Engineer: The surface to be covered is a patch of helices and loops on a CdiI immunity protein domain-containing protein from an unclassified Frigoribacterium.

The target sequence is: MVRGFRGFPRRRDANVGEPRRSQAWRDLVDRVLVELNALDPYGLEPGAEDGAPWDEYELEAVPMVRELIVARGITGDRVDAIWTVWFGETLSGRTDPSRFEEFLARLNAMGPWPDERS

The starting binder, a nanobody, is: EVQLLESGGGEVQPGGSLRLSCAASGFTSDRSASHWYRQAPGKQREWVSTIHFRGITFYASSVKGRFTISRDNAKNTLYLQMSSLRAEDTAVYYCAKSGLSRDEEGVITYWGQGTLVTVKP

Predicted starting complex, target first:
């Protein structure tokens, strides 16, 4: 059966470890969330008083961060592959093309990226 | 450890209704999204509907207005109410649940075995 993304190499899979990545990793997730919230392809208004919670798109942001770190960037095809796992449709197909390209450019400008081992 | 068990499939006349259920077990996180997908013979699996952990719902255009996704968190059960069924809705319907991996670096999706819905011509 189709499975989602498999786990990263993790020190935390060992015995005692950090329950999550470094602060730099968390900051990068938050930065990607800012960009996803600005794009807001489903009109959920994350963080607005009458909108969805600020972190509504976190399930999508985390794998994008993984790609940014591992590949030192992300392509539109990779963003769409991530999106399709959740929704069966591409993000690019739901988004104005110039906004989608700006989103990609902003993600790719987020370096320097955290080292997986730091 | 996560199990998803669909039920409620069967044969129905055009214009009829069916309610699919998906009982979930083994989940410990409430930060997930639950989905219905379907696959007709010879076609790729098609997303149908999603409900996020905060209850916001999404629908493919082909089913909007005819299908309703819902859940009962106390019973850990996902539902798909289907109405105004058409021949093109004939497919195996899968429930799926997606969440962050234990290390929060990736997404994992668990799939049920599927339940067949046949809309007779």
């Amino acid at each position: 059966m189709v499975r989602g993304f498999r786990g990263f190499p993790r020190r935390r899979d060992a015995n005692v470890g950090e329950p999550r990545r470094s602060q730099a990793w968390r900051d990068l997730v938050d930065r990607v969330l800012v960009e996803l919230n600005a794009l807001d392809p489903y009109g959920l208004e994350p963080g607005a008083e009458d909108g969805a919670p600020w972190d509504e798109y976190e399930l999508e942001a985390v794998p994008m961060v993984r790609e940014l770190i591992v590949a030192r960037g992300i392509t539109g095809d990779r963003v769409d592959a991530i999106w399709t796992v959740w929704f069966g449709e591409t993000l690019s197909g739901r988004t104005d093309p110039s906004r989608f390209e700006e989103f990609l450019a902003r993600l790719n400008a987020m370096g320097p990226w955290p080292d997986e081992r730091s | 450890e996560v199990q998803l068990l669909e039920s409620g499939g069967g044969e129905v006349q055009p214009g009829g209704s069916l309610r699919l259920s998906c009982a979930a077990s083994g989940f410990t996180s409430d930060r997930s999204a639950s989905h219905w997908y379907r696959q007709a013979p010879g076609k790729q699996r098609e997303w149908v509907s999603t409900i996020h952990f905060r209850g916001i719902t999404f629908y493919a255009s082909s089913v909007k207005g005819r299908f309703t996704i819902s859940r009962d968190n106390a019973k850990n059960t996902l539902y798909l109410q289907m109405s105004s069924l058409r021949a093109e809705d004939t497919a195996v319907y899968y429930c799926a649940k997606s969440g962050l991996s234990r290390d929060e670096e990736g997404v994992i999706t668990y799939w049920g075995q599927g339940t067949l819905v046949t809309v007779k011509p």

Analyst: That patch mixes acidic and hydrophobic side chains with a few arginines. Every structure and outcome here is a model prediction, untested by experiment. Numbering runs sequentially along each chain, following no antibody scheme.

Engineer: The first round is H52L, in CDR2. Is binding impaired?

Analyst: The starting design has no reliable pose, so H52 has no contacts to assign. Yes, predicted binding is impaired. The leucine variant cannot be placed either, leaving the drop unexplained.

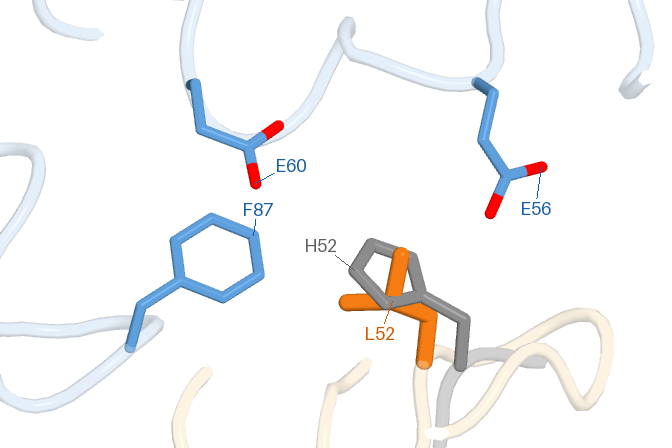
H52L with target E56, E60 and F87, showing the old side chain in gray, the new in orange and target residues in blue. These views use one predicted model apiece and draw its polar contacts as dashes; the description keeps to bonds found in a majority of the models.

Engineer: Rate L100F+V107K, in CDR3.

Analyst: Neither original residue has a definable partner yet. The pair is most likely harmful, by prediction. The pose stays uncertain and offers no explanation, and the starting design remains the current lead.

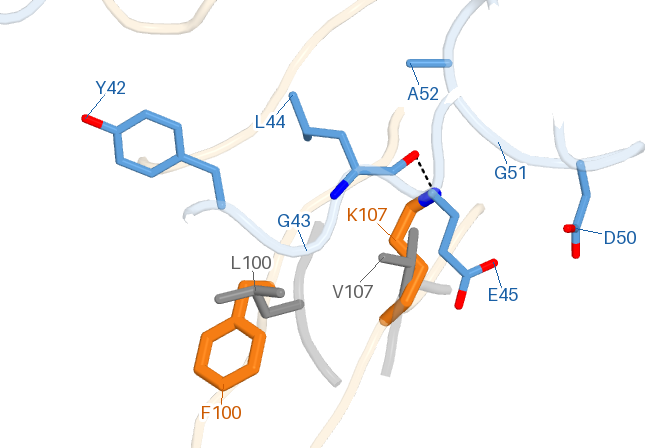
L100F+V107K near target Y42, L44 and E45, with the old binder laid onto the new pose.

Engineer: Where does H52R+R54W, in CDR2, land relative to the current lead?

Analyst: Again the old contacts are unknown. It lands above it in predicted binding and becomes the current lead. A pose emerges: binder R52 forms salt bridges with target E56 and E60 and hydrogen-bonds to the E56 backbone, while binder W54 rests on target P53. Arginine plausibly suits that acidic pair, though neither substitution is isolated.

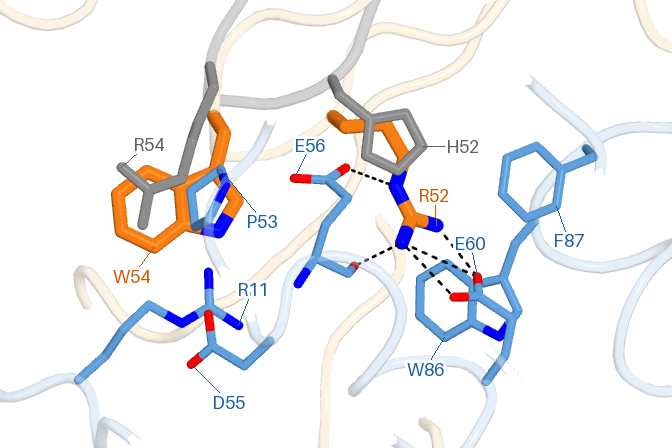
H52R+R54W with target P53, E56 and E60.

Engineer: Does R31E, in CDR1, bring stronger binding?

Analyst: R31 pairs with target D55 and E58 and lies against the latter. No, predicted binding weakens. The pose becomes uncertain, probably because glutamate faces two like charges.

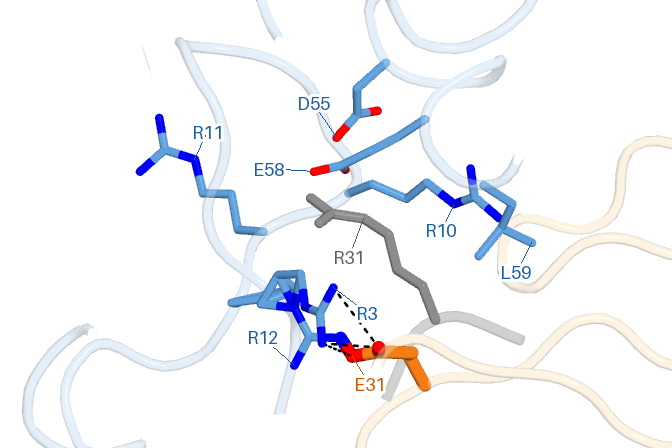
R31E with target D55, E58 and L59.

Engineer: Is binding impaired by L100G, in CDR3?

Analyst: L100 sits against target L59 and V62. Yes, the model has it impaired, with no dependable pose. Glycine has no side chain, so it presumably leaves that hydrophobic spot uncovered.

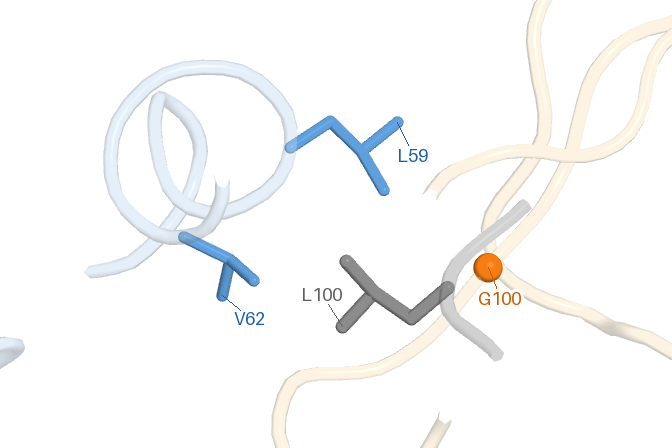
L100G with target L59 and V62.

Engineer: Rate F53H+W54R+E105D, spanning CDR2 and CDR3.

Analyst: F53 has no consistent partner, W54 touches target P53, and E105 meets target W25 and pairs with R66. The set is predicted to be highly beneficial and is carried forward.

In a shifted pose, binder H53 reaches target L59. The restored R54 keeps target P53 and adds a bridge to D55, which binder R31 loses. Binder D105 pairs with target R21 and makes a backbone hydrogen bond to R66. Binder L100, D103 and E104 gain contacts with target W86, R21 and V62, respectively. Better charge pairing and closer packing may both help, but no single substitution can take the credit.

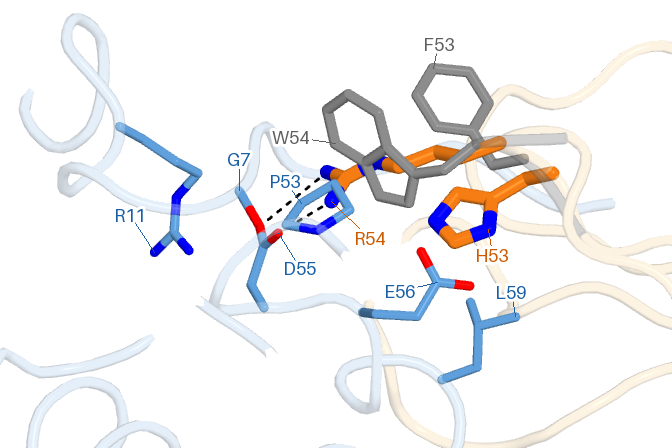
F53H+W54R with target P53, D55 and L59.

Engineer: Where does R102S, in CDR3, land?

Analyst: R102 has no lasting target contact. The variant is computed to be on par, so the current lead stays. Serine adds a backbone hydrogen bond to target R20, apparently worth little.

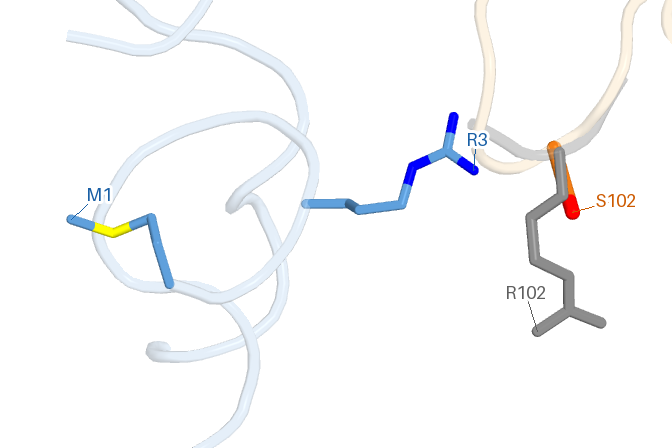
R102S with target M1 and R3.

Engineer: Does R31Y+D103E, in CDR1 and CDR3, strengthen binding?

Analyst: R31 lies on target E58 and L59, bridging to E58, and D103 makes a backbone hydrogen bond to target R21. No, modelled binding weakens. Tyrosine keeps only L59, and glutamate finds no partner. As the pose shifts, binder E104 leaves target W25 and V62, and binder D105 loses its bond to target R66. Either the missing charge or the loosened CDR3 could be responsible.

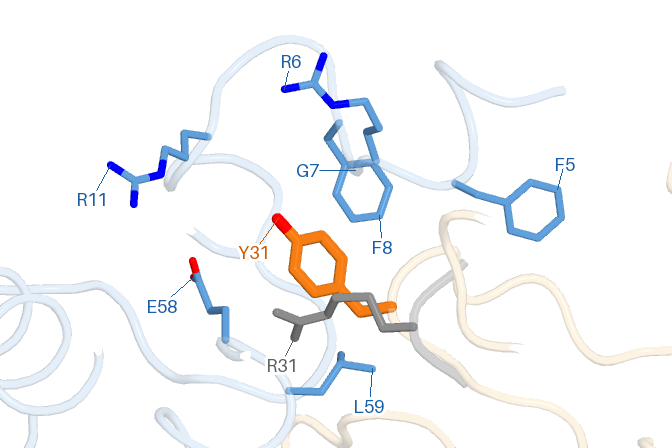
R31Y with target E58 and L59.

Engineer: Is binding impaired by R52Y+H53N+E104G?

Analyst: R52 holds target E56 and E60 and rests on L59 and F87, while H53 also touches L59. In CDR3, E104 contacts target R21, W25 and V62, close to the like-charged E58. Yes, severely, in the prediction, and no clear pose survives. Losing the arginine's salt bridges is a likely cause, though three residues change together.

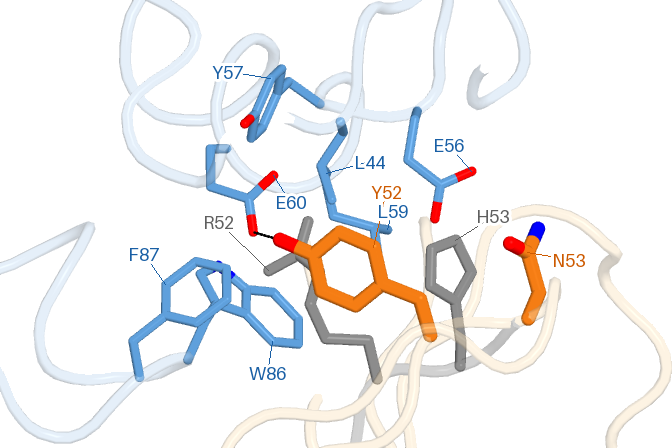
R52Y+H53N with target E56, L59, E60 and F87.

Engineer: Rate A33Y, in CDR1.

Analyst: A33 nestles against target W86. The change is predicted to be very harmful. Tyrosine touches target L59 and W86, but the pose moves: binder R52 and H53 lose L59, and binder L100 loses W86, although binder R31 regains target D55. The ring probably crowds out its neighbours.

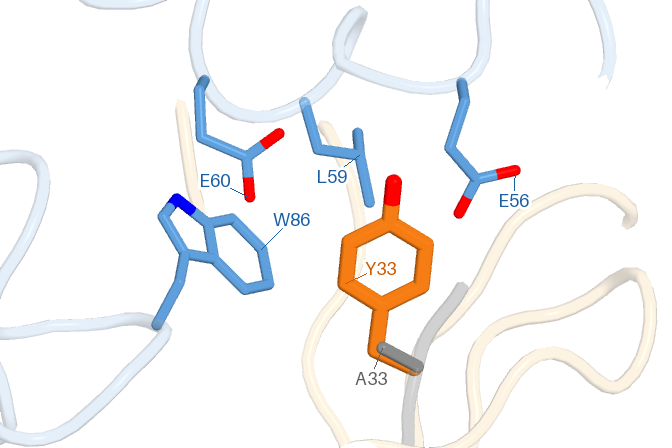
A33Y near target L59 and W86, with the old binder laid onto the new pose.

Engineer: Where does R52I+D103T land?

Analyst: R52 bridges target E56 and E60, and D103 bonds to target R21. It lands far below the current lead in predicted binding, without a trustworthy pose. Isoleucine cannot pair with acids, which may explain much of this, though threonine could contribute.

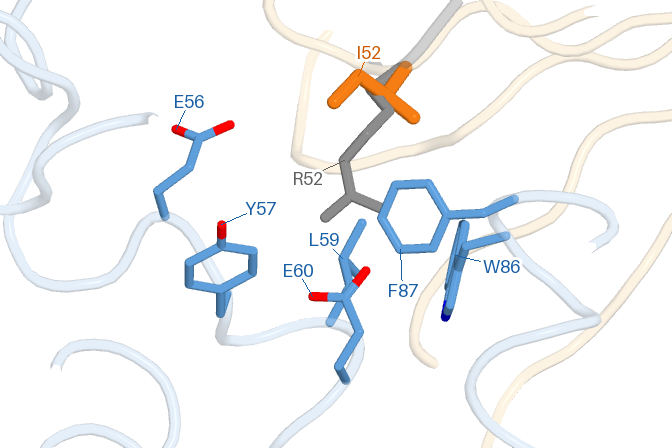
R52I with target E56, E60 and F87.

Engineer: Does R31Y+R52E+R102Y bring stronger binding?

Analyst: R31 pairs with target E58, R52 with target E56 and E60, and R102 with nothing consistently. No, computed binding weakens sharply, and the binder cannot be placed reliably. Removing arginines and aiming a glutamate at acids probably turns attraction into repulsion.

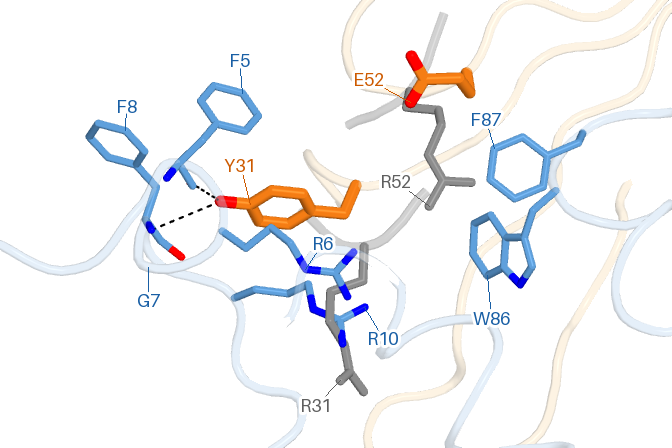
R31Y+R52E with target F8, W86 and F87.

Engineer: Is binding impaired by R31T+S32W+D105Q?

Analyst: R31 contacts target E58 and L59, its CDR1 neighbour S32 grazes target L59 and W86, and D105 holds target R21 and R66. No, predicted binding is preserved, and the current lead stays. The pose is different: threonine and glutamine lack steady partners, while tryptophan lies against target R11 and W86. That packing may offset the lost salt bridges.

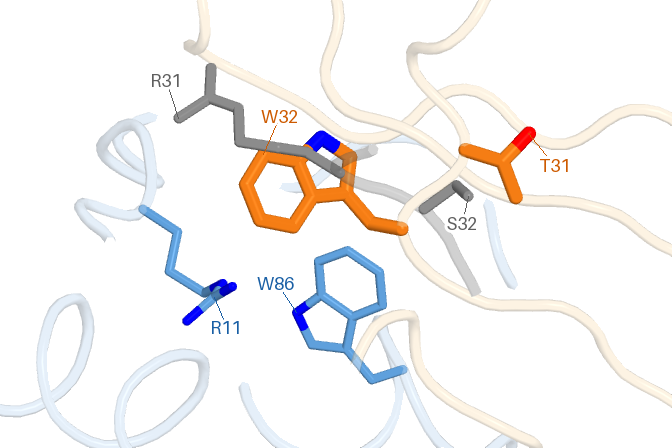
R31T+S32W near target R11 and W86, with the old binder laid onto the new pose.

Engineer: Rate R54N+D105Y.

Analyst: R54 touches target P53 and bridges to D55, while D105 engages target R21 and R66. Very harmful, most likely, according to the model. Asparagine hydrogen-bonds to target E56, and tyrosine meets target W25 and R66. The pose shifts, giving binder R31 and T50 new polar contacts but costing binder R52, H53 and L100 packing. The gains apparently cannot replace that packing and two salt bridges.

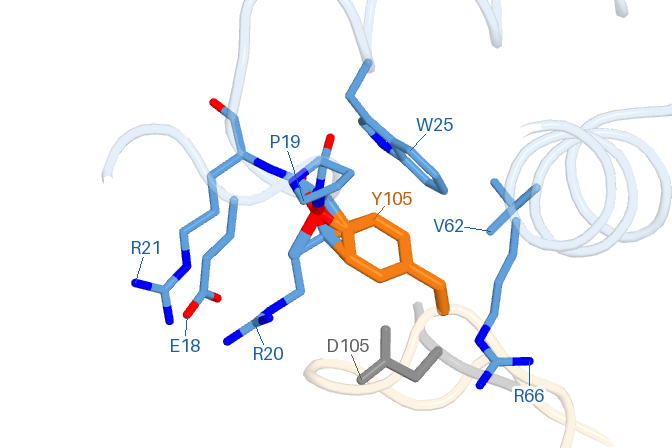
D105Y with target R21, W25 and R66.

Engineer: Where does D103G land?

Analyst: D103 has its backbone hydrogen bond to target R21. Predicted binding is on par, and the substitution is not kept. Glycine just brushes target N15 and R21. Binder D105 gains packing against target R66, while binder E104 loses it against target W25 and V62. The aspartate side chain seems dispensable.

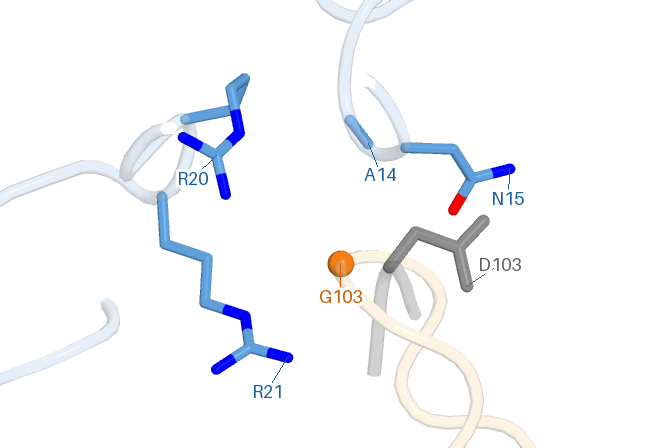
D103G with target N15 and R21.

Engineer: Does H53V+S101W, in CDR2 and CDR3, strengthen binding?

Analyst: H53 rests on target L59, and S101 has no regular partner. No, binding is expected to weaken greatly. Valine loses contact, while tryptophan reaches target F8 and P9, and binder F27 also meets F8. In the shifted pose, binder R52, L100 and E104 lose target F87, W86 and W25, respectively. The new contacts may draw the binder off its main patch.

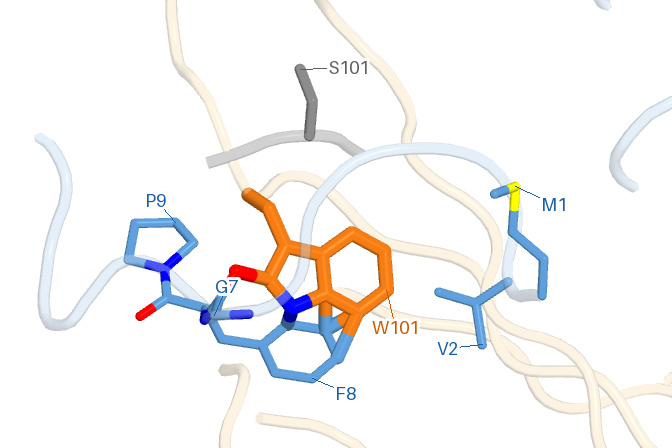
S101W with target F8 and P9.

Engineer: Is binding impaired by R102P?

Analyst: R102 still holds nothing steadily. No, modelled binding is preserved, leaving the current lead unchanged. Proline skims target R21, and binder E104 loses target V62. Like the serine result, this suggests a tolerant position.

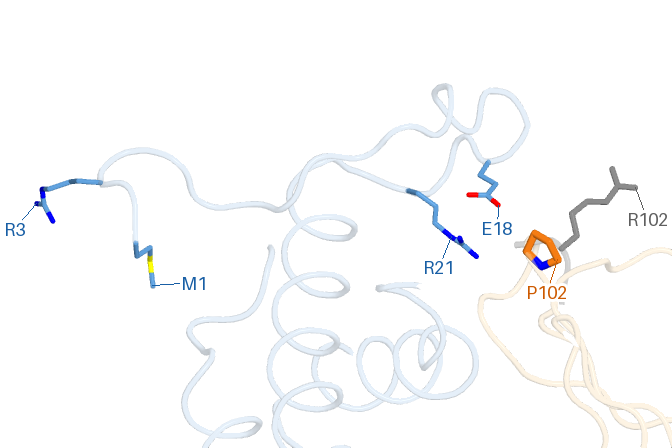
R102P with target E18 and R21.

Engineer: Rate G99V, in CDR3.

Analyst: G99 lightly touches target W86. The substitution is most likely beneficial, by prediction, and is kept. Valine also only grazes W86, while binder R54 gains a salt bridge to target E58. Valine might stiffen the loop, but its own contacts do not explain the gain.

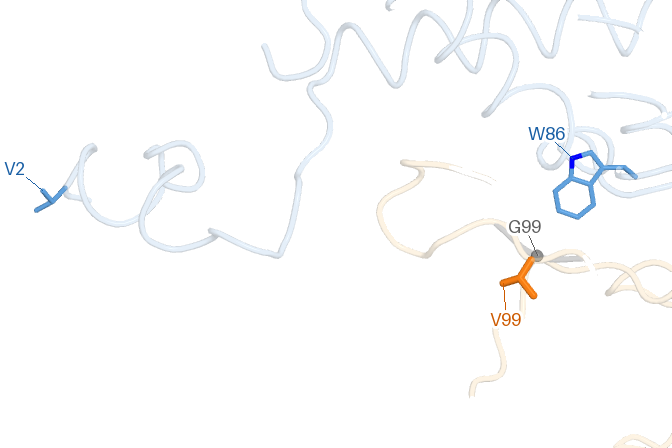
G99V with target V2 and W86.

Engineer: Where does R52L+D103S land?

Analyst: R52 contacts target E56, E60, L59 and F87, and D103 bonds to target R21. It lands far below the current lead in computed binding, with no settled pose. Since position 103 tolerates glycine in an earlier round, losing the arginine is the likelier cause.

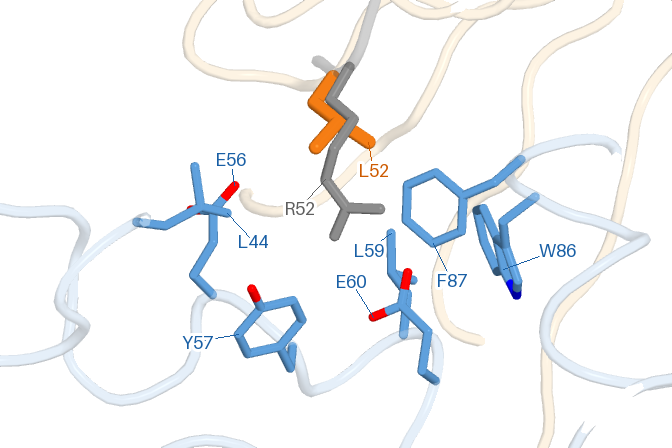
R52L with target E56, L59, E60 and F87.

Engineer: Which design is best overall?

Analyst: It carries H52R+F53H+G99V+E105D, with a confidently modelled interface and far better predicted binding than the start. Its sequence is: EVQLLESGGGEVQPGGSLRLSCAASGFTSDRSASHWYRQAPGKQREWVSTIRHRGITFYASSVKGRFTISRDNAKNTLYLQMSSLRAEDTAVYYCAKSVLSRDEDGVITYWGQGTLVTVKP

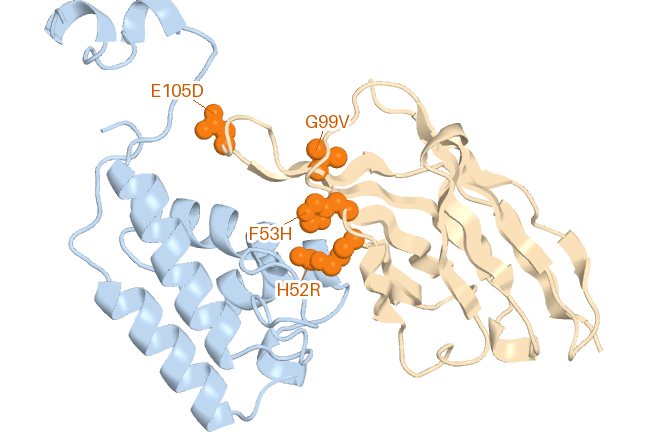
The final complex, with the target pale blue, the binder pale orange and side chains that differ from the start as orange spheres.

Engineer: What does this target want from a binder?

Analyst: The predictions favor positive charge against its acidic stretch. Binder R52 spans target E56 and E60, and every variant replacing that arginine fares far worse, though always alongside other substitutions. Binder R54 pairs with target D55, E56 and E58, and binder R31 with E58. The target's arginines suit acids in CDR3, with binder E104 meeting target R26 and binder D105 meeting target R21.

They also favor close hydrophobic packing. Binder L100 covers target L59, V62 and W86, helped by binder H53 on L59 and binder A33, H35, S98 and V107 around W86. Binder W47, I56 and F58 cover the area around target L44 and F87. Valine is preferred to glycine at binder position 99, while 102 and 103 allow some variation.

The predictions argue against an acid at binder position 31, a bulky ring at 33, glycine at 100 and giving up arginine at 52, and they suggest caution with large aromatics that gain contacts by displacing existing packing.